Mutating a nanobody against an EthD domain-containing protein

The target, an EthD domain-containing protein from Alphaproteobacteria, is represented by this sequence: MAHATLIVTCSGGTYFDRDHYVDVHLPLALACWQRHGLESASAYFPRDADATDVSVGIYRFRDEDALHAALASAETEAVMADVPRFTDATVSRIVGTPL

The starting binder is a nanobody of 126 residues: DVQLVESGGGLVQAGGSLRLSCAASGFTARNYASYWGRQAPGKGREWVSGIYSANGVTAYASSVKGRFTISRDNAKNTLYLQMNNLKPEDTALYYCVKLPLKRRGGVVTPDGPTYWGQGTQVTVSS

Folding the sequences together gives this model.
């Protein structure tokens, strides 16, 4: 079974609290989605101050069925409710499968 | 050996309150998430509320927000769930979970097995 990755990009907005994202949001996501096969959560931030994207979150799941179950779960409400605590950016999602 | 033992469940009338406890023994991780889940008869498991060890941030399912309060006593290695204004739909087996975590740079992963309690029954009569 191939792993599946949820790529979450935040762009625009007026604020992004990087410390909250890494120290609070990623652990929250793991706690909420571990039962749905989440294996790791990572954050990447642009090096360029002018970048339109302000963050990229990488959420690696056991497989694609697990990823879809997580997104459809009630726990996703708790994950999304934390977002205003660190950003007002636009959130977009891409599902990818590694080789 | 790590053990999680829940207590404080019971029969209570709608509108009432209960306080659940989850005593952990042998659990020594310094970074972890703790949460309460519940399972009603014939239904799937529902995440209820969690608390993250690093800064005490809490989160709640929408169905319990404003009625339930999660807390912890680190000296006693005990997790609590104060449940107020209970409703018949809160009837379930309530269990605690501890998930050890590690952070390396910007990556958070599990740091060992997830630990589960056996649960304590909460029954809310109408």
């Amino acid at each position: 079974m191939a792993h599946a990755t949820l790529i979450v990009t935040c762009s625009g907005g007026t604020y992004f609290d990087r410390d909250h994202y890494v120290d609070v949001h990623l652990p929250l996501a793991l706690a909420c989605w571990q039962r749905h096969g989440l294996e790791s959560a990572s954050a990447y931030f642009p090096r360029d101050a002018d970048a339109t994207d302000v963050s990229v979150g990488i959420y690696r799941f056991r497989d694609e069925d697990a990823l879809h179950a997580a997104l459809a779960s009630a726990e996703t409400e708790a994950v999304m409710a934390d977002v205003p605590r660190f950003t007002d950016a636009t959130v977009s999602r891409i599902v990818g499968t590694p080789l | 050996d790590v053990q999680l033992v829940e207590s404080g469940g019971g029969l209570v009338q709608a509108g009432g309150s209960l306080r659940l406890s989850c005593a952990a023994s042998g659990f020594t991780a310094r970074n972890y998430a703790s949460y309460w889940g519940r399972q009603a008869p014939g239904k799937g498991r529902e995440w209820v509320s969690g608390i993250y060890s690093a800064n005490g941030v809490t989160a709640y399912a929408s169905s319990v927000k404003g009625r339930f309060t999660i807390s912890r006593d680190n000296a006693k290695n005990t997790l609590y769930l104060q449940m107020n204004n209970l409703k018949p739909e809160d009837t379930a087996l309530y269990y605690c979970v501890k998930l050890p975590l590690k952070r390396r740079g910007g990556v958070v992963t599990p740091d060992g097995p997830t630990y589960w309690g056996q649960g304590t029954q909460v029954t809310v009569s109408s």

The site spans a target helix, running roughly from Val22 to Gln34, and a neighboring strand, from Glu39 to Ala43. The binder's third complementarity-determining loop, CDR3, pairs with the strand and lays side chains against the helix, while CDR2 and the framework add contacts nearby. Residues are numbered sequentially along each chain, not by an antibody scheme.

All structures and binding outcomes here are computed predictions, not measurements. Each step mutates the working design, meaning the best binder so far, and mutations are carried forward only where stated.

Step 1 changes alanine 59 to isoleucine and valine 108 to asparagine. Ala59, in CDR2, grazes target Leu28. Val108, in CDR3, rests on target Leu26 and Leu30 and pairs its backbone with target Ala41. The model's output is impaired binding. No reliable bound structure emerges. A polar amide probably suits the leucine patch poorly, though either mutation could be responsible.

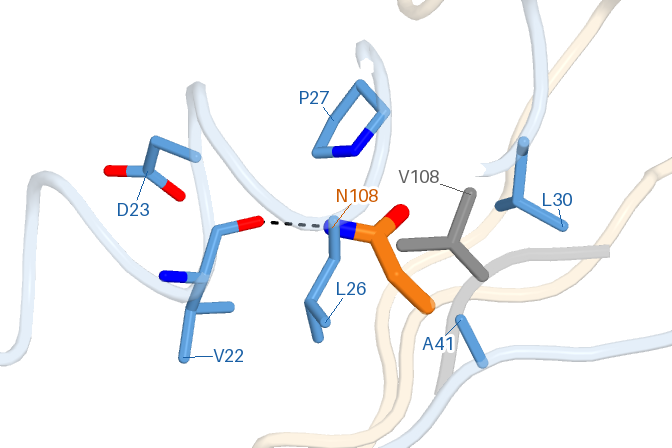
Valine 108 (gray, the old side chain) to asparagine (orange, the new one), with target residues in blue, including Leu26, Leu30 and Ala41. Only one of the repeated predictions is pictured each time, with dashes for its possible hydrogen bonds; the text goes by what most predictions agree on, which may be fewer bonds.

Step 2 changes tyrosine 35 to methionine in CDR1, where the ring lightly brushes target Ala31 and Arg35. Predicted binding stays about level, so tyrosine remains. Methionine lies against target Pro27, Leu28 and Ala31, and binder Leu99 gains contact with target Ala31, but binder Trp47 loses target Cys32. The gains and losses may simply cancel.

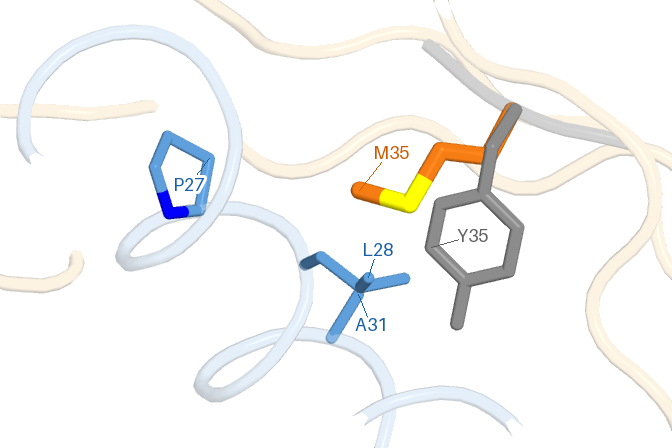
Tyrosine 35 to methionine near target Pro27, Leu28 and Ala31, with the old binder overlaid on the new pose.

Step 3 changes threonine 114 to histidine, replacing a CDR3 residue that hydrogen-bonds to target Gln34. With histidine in place, the binder is predicted to underperform the working design. Its placement on the target is uncertain, but a bulky ring plausibly cannot reproduce the bond made by a short hydroxyl side chain.

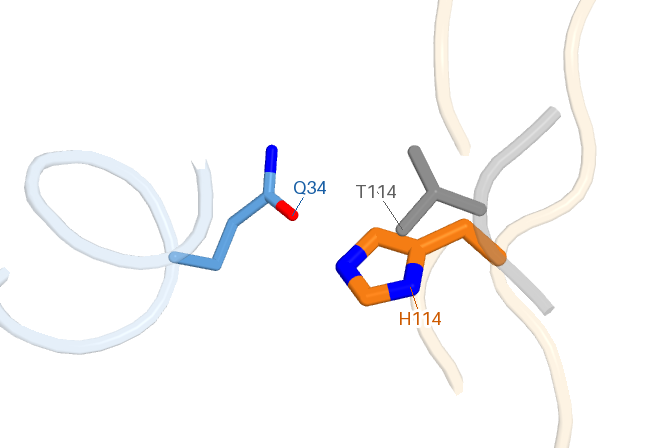
Threonine 114 to histidine, shown with target Gln34.

Step 4 changes leucine 101 to glycine. This CDR3 leucine covers Pro27 and Leu30 on the target helix. The model says the mutation greatly weakens the interface, and it settles on no dependable complex. Glycine removes a hydrophobic side chain and makes the backbone more flexible, and both effects probably matter.

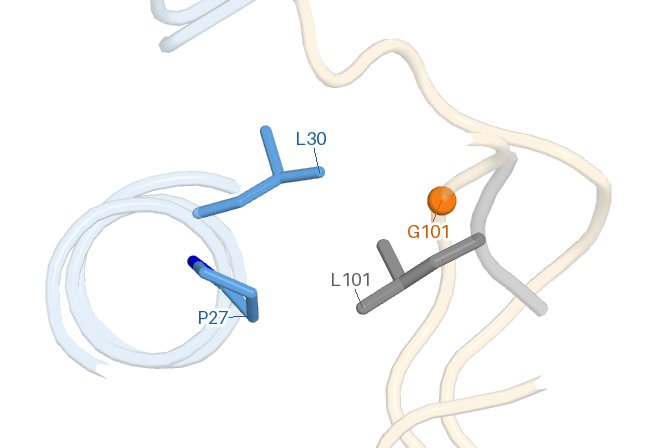
Leucine 101 to glycine, shown with target Pro27 and Leu30.

Step 5 changes tyrosine 35 to arginine and arginine 103 to proline. Tyr35 skims target Ala31 and Arg35, while Arg103, in CDR3, touches target Val22 and forms a salt bridge with target Asp23. Upon these mutations, the complex is predicted to form far less readily. Its geometry is unresolved. Repulsion from target Arg35 and removal of the salt bridge are both plausible causes.

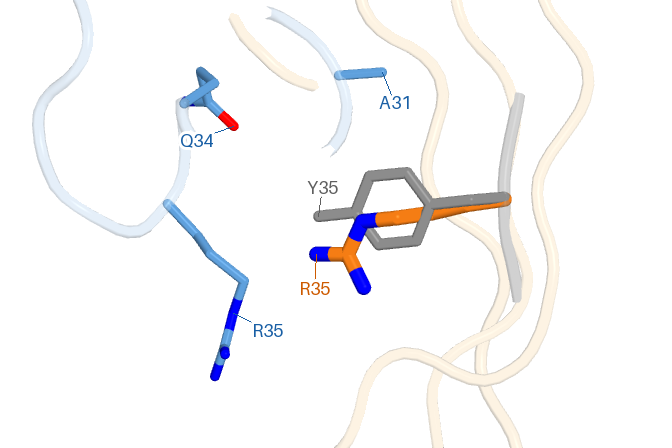
Tyrosine 35 to arginine, overlaid on the earlier pose, with target Ala31, Gln34 and Arg35.

Step 6 changes leucine 99 to phenylalanine, at a CDR3 position lying against target Leu30 and Gln34. The model's output is greatly improved binding, and this variant becomes the working design. Phenylalanine keeps the same partners, and binder Ala33 now meets target Ala31. The broader ring probably fills the space along the helix more completely while remaining nonpolar.

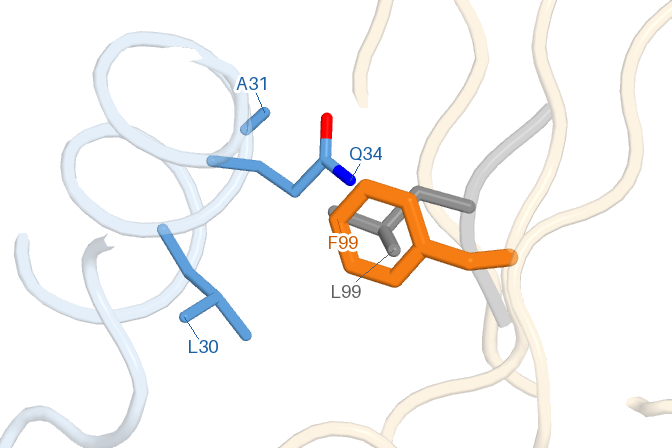
Leucine 99 to phenylalanine, shown with target Leu30, Ala31 and Gln34.

Step 7 changes alanine 33 to leucine, at that CDR1 contact with target Ala31. Predicted binding goes down. Leucine makes only glancing contact with target Pro27, Leu28 and Ala31. Although contacts appear elsewhere, binder Leu101 loses target Leu30, and binder Gly106 loses its backbone bond to target Ala43. The added bulk seems to disturb how CDR3 sits.

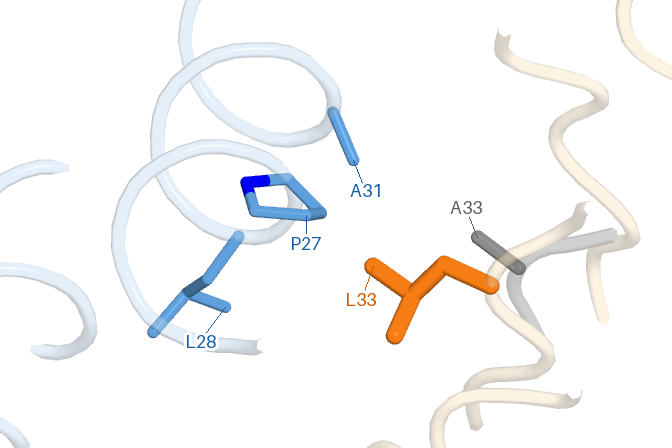
Alanine 33 to leucine near target Pro27, Leu28 and Ala31, with the old binder overlaid on the new pose.

Step 8 changes alanine 33 to isoleucine and tyrosine 52 to aspartate. Ala33 touches target Ala31, and Tyr52, in CDR2, leans on target Pro27. With both in place, the binder is predicted to fall far short of the working design. No trustworthy arrangement is found. Crowding at position 33 would agree with step 7, but replacing an aromatic ring with a charge beside proline could also be costly.

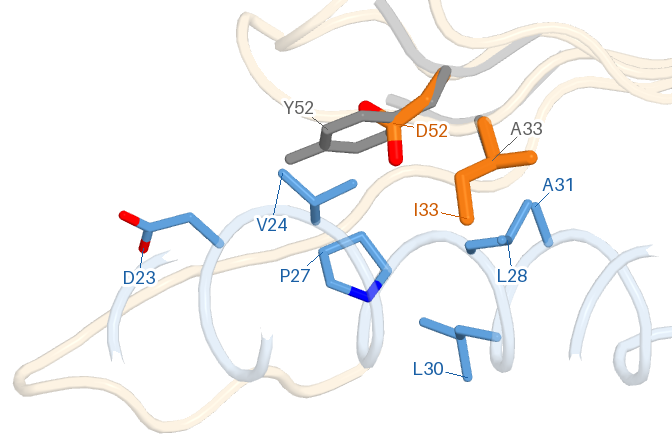
Tyrosine 52 to aspartate and alanine 33 to isoleucine, overlaid on the earlier pose, with target residues including Pro27 and Ala31.

Step 9 changes threonine 114 to isoleucine, returning to the hydrogen-bond partner of target Gln34. The model says this weakens the interface. Isoleucine still touches the glutamine, but its side chain cannot hydrogen-bond. Together with the histidine result, this suggests that the position needs a compact polar group.

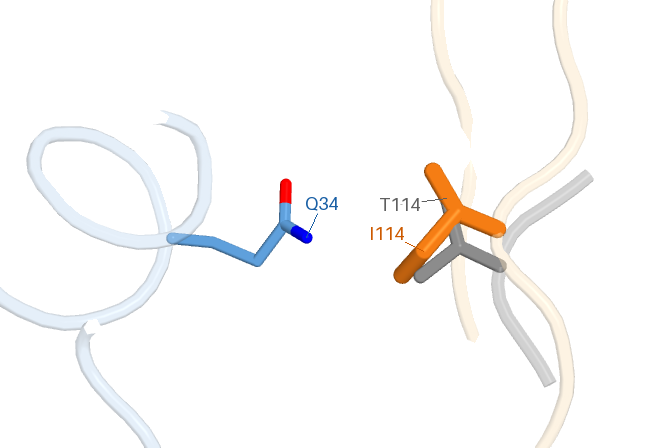
Threonine 114 to isoleucine, shown with target Gln34.

Step 10 changes leucine 101 to glutamate and glycine 106 to aspartate. Leu101 contacts target Leu30, and Gly106, also in CDR3, bonds to the backbone of target Ala43. Upon these mutations, the modelled complex forms much less readily. Aspartate retains the backbone bond and touches target Val22 and Ala43, whereas glutamate hardly reaches target Pro27 and Leu30. Lost leucine packing and charges set against nonpolar surface are likely costs.

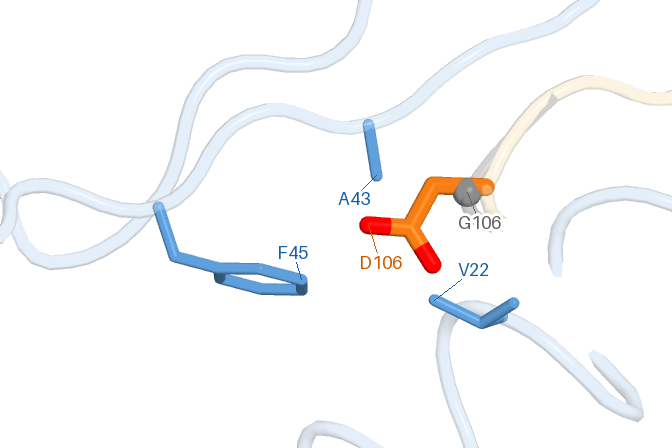
Glycine 106 to aspartate, shown with target Val22, Ala43 and Phe45.

Step 11 changes tyrosine 35 to lysine. The tyrosine now lies at the fringe of target Ala31, Gln34 and Arg35. The model's output is severely impaired binding, with no well-defined complex. Because neutral methionine is tolerated here and both positively charged variants fare badly, repulsion from target Arg35 is a reasonable inference.

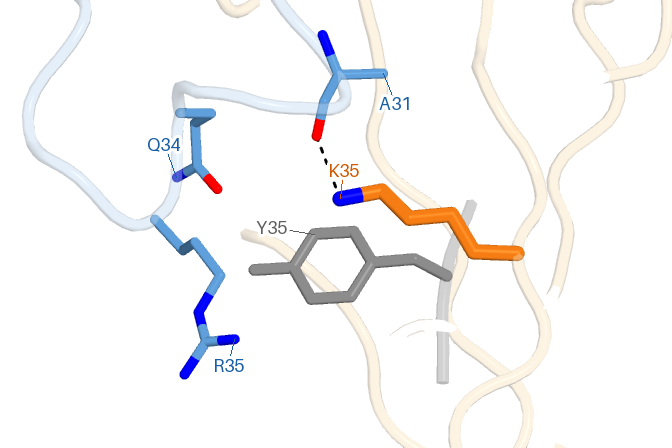
Tyrosine 35 to lysine, shown with target Ala31, Gln34 and Arg35.

Step 12 changes valine 57 to alanine and aspartate 111 to glutamate. Val57, in CDR2, grazes target Val24 and Leu28, and Asp111, in CDR3, has no consistent target partner. Predicted binding goes up, and both mutations enter the working design. Ala57 settles against target Leu28, while Glu111 also lacks a lasting contact. Binder Trp47 gains a hydrogen bond to the backbone of target Ala31, and binder Arg103 adds packing against target Asp23. A smaller residue at 57 may allow closer seating, but neither mutation is tested alone.

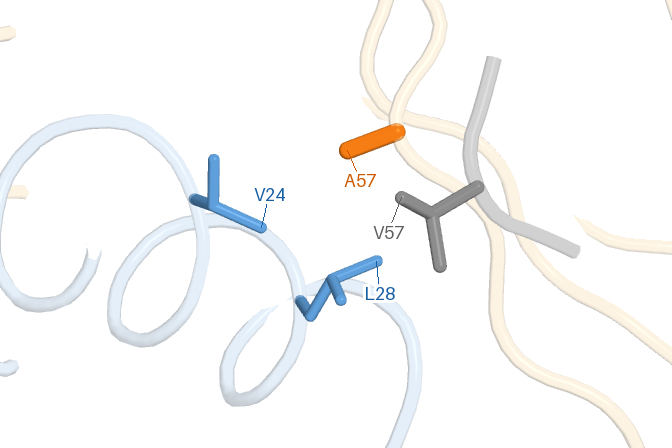
Valine 57 to alanine, shown with target Val24 and Leu28.

Step 13 changes alanine 57 to tyrosine and proline 110 to valine. Ala57 touches target Leu28, and Pro110, in CDR3, sits against target Leu30 and Glu39. With these in place, the binder is predicted to underperform the working design by a wide margin. Tyrosine reaches target Val24, Leu28 and Arg85 and hydrogen-bonds to target Asp82 and Arg85. Valine bonds to the backbone of target Glu39 but leaves target Leu30, and binder Trp47 loses its hydrogen bond. These losses, perhaps with a less rigid loop, appear to outweigh the added contacts.

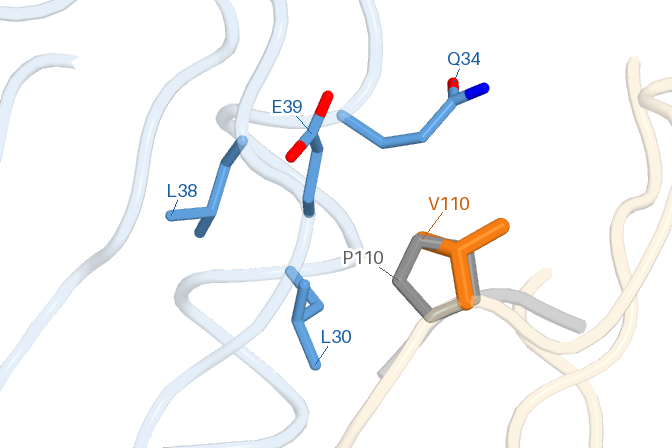
Proline 110 to valine, shown with target Leu30, Gln34, Leu38 and Glu39.

Step 14 changes alanine 57 to arginine, again at the contact with target Leu28. The model says this sharply weakens the interface. Arginine extends to target Asp23 without forming a salt bridge. Binder Ala33 and Tyr35 lose their packing, and the Trp47 hydrogen bond disappears again. As with tyrosine, a large side chain here probably unsettles the surrounding fit.

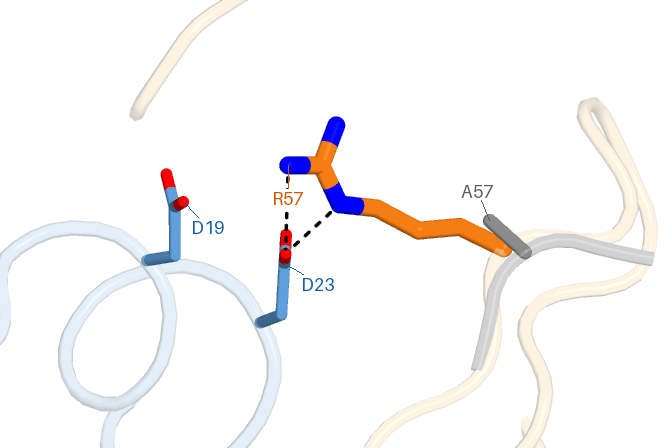
Alanine 57 to arginine near target Asp19 and Asp23, with the old binder overlaid on the new pose.

Step 15 changes arginine 103 to asparagine. The arginine lies along target Val22 and Asp23 and pairs its charge with the latter. Upon this mutation, the complex is expected to form far less readily. Asparagine hydrogen-bonds to the backbone of target Val22, apparently a poor substitute for the salt bridge and the packing of a long side chain.

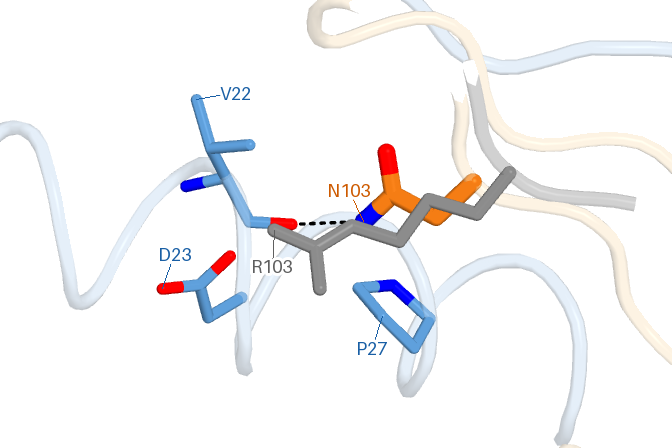
Arginine 103 to asparagine, shown with target Val22, Asp23 and Pro27.

Step 16 changes tyrosine 52 to arginine and glycine 106 to asparagine. Tyr52 covers target Pro27, and Gly106 pairs with target Ala43. The model's output is strongly impaired binding. The binder cannot be placed with confidence, so no new contacts explain the result. Loss of either the aromatic ring or glycine's backbone freedom could contribute.

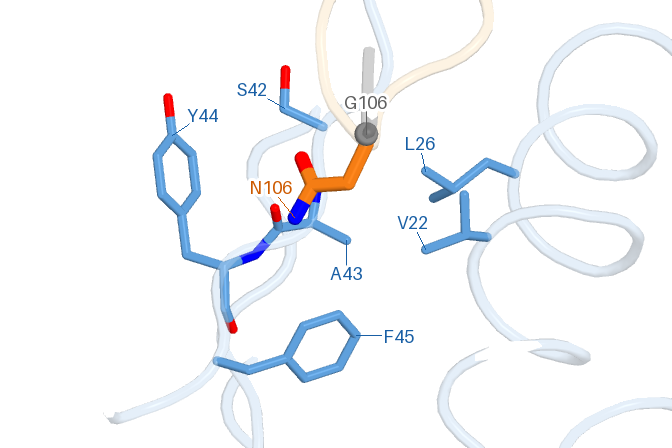
Glycine 106 to asparagine, overlaid on the earlier pose, with target residues including Val22, Ser42 and Ala43.

Step 17 changes arginine 103 to isoleucine and arginine 104 to serine. Arg103 touches target Val22 and supplies the salt bridge to target Asp23, whereas its neighbor has no regular partner. Predicted binding goes down steeply. Isoleucine contacts target Pro27 instead, serine makes no stable contact, and binder Trp47 loses its hydrogen bond. Given step 15, the missing salt bridge is the likeliest cause, although position 104 may contribute.

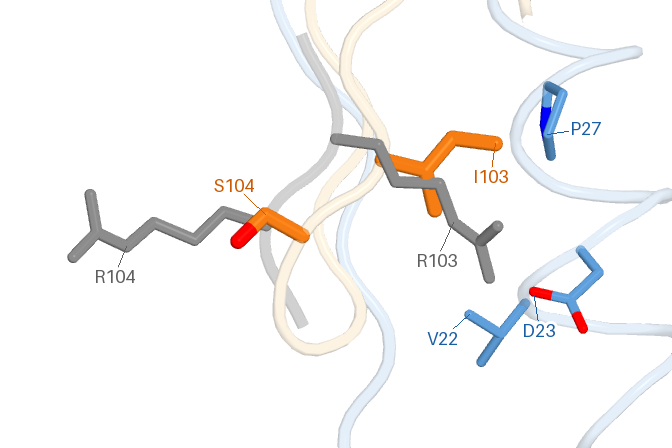
Arginine 103 to isoleucine and arginine 104 to serine, shown with target Val22, Asp23 and Pro27.

Step 18 changes phenylalanine 99 to serine, replacing the ring that rests on target Leu30 and Gln34. With serine in place, the binder is predicted to trail far behind the working design. Serine touches target Ala31 instead, the binder shifts, and its Ala33 and Trp47 lose their contacts with that alanine. The order of phenylalanine, leucine and serine at this position suggests that nonpolar bulk anchors the binder on the helix.

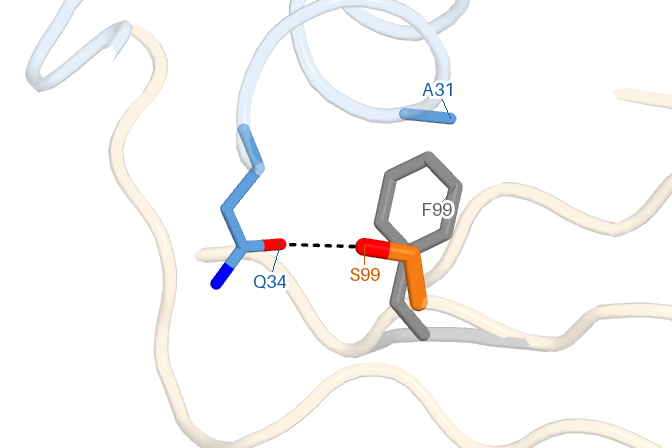
Phenylalanine 99 to serine near target Ala31 and Gln34, with the old binder overlaid on the new pose.

The best design is the one from step 12, which combines leucine 99 to phenylalanine, valine 57 to alanine and aspartate 111 to glutamate. Its interface is modelled with confidence, and it is predicted to bind far better than the starting nanobody.

Its sequence is: DVQLVESGGGLVQAGGSLRLSCAASGFTARNYASYWGRQAPGKGREWVSGIYSANGATAYASSVKGRFTISRDNAKNTLYLQMNNLKPEDTALYYCVKFPLKRRGGVVTPEGPTYWGQGTQVTVSS

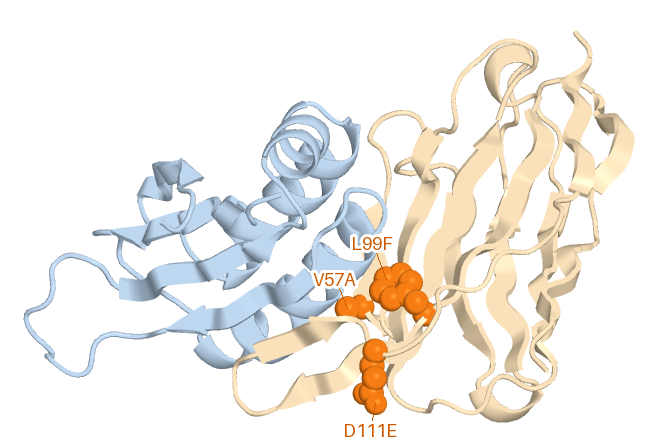
The whole final complex, with the target pale blue, the binder pale orange and side chains that differ from the start as orange spheres.

For this target, the predictions favor nonpolar side chains on the helix, flanked by specific polar contacts. The binder does best with phenylalanine at 99 against target Leu30 and Gln34, and leucine at 101 against target Pro27 and Leu30. On either side, the long, positive Arg103 pairs with target Asp23, and the compact Thr114 hydrogen-bonds to target Gln34. Small residues appear to suit binder positions 33 and 57, where they meet target Ala31 and Leu28.

The favored design also keeps Gly106 and Val108 paired with the target strand, Pro110 on target Leu30, and Tyr52 on target Pro27. These binder positions are mutated only alongside others, so their individual needs are less certain, and the framework's well-packed Trp47 is untested.

The predictions disfavor positive charge at binder position 35, added bulk at 33 or 57, small or polar replacements at 99 or 101, and loss of the salt bridge at 103. They also caution against gaining new contacts at the expense of an existing close fit.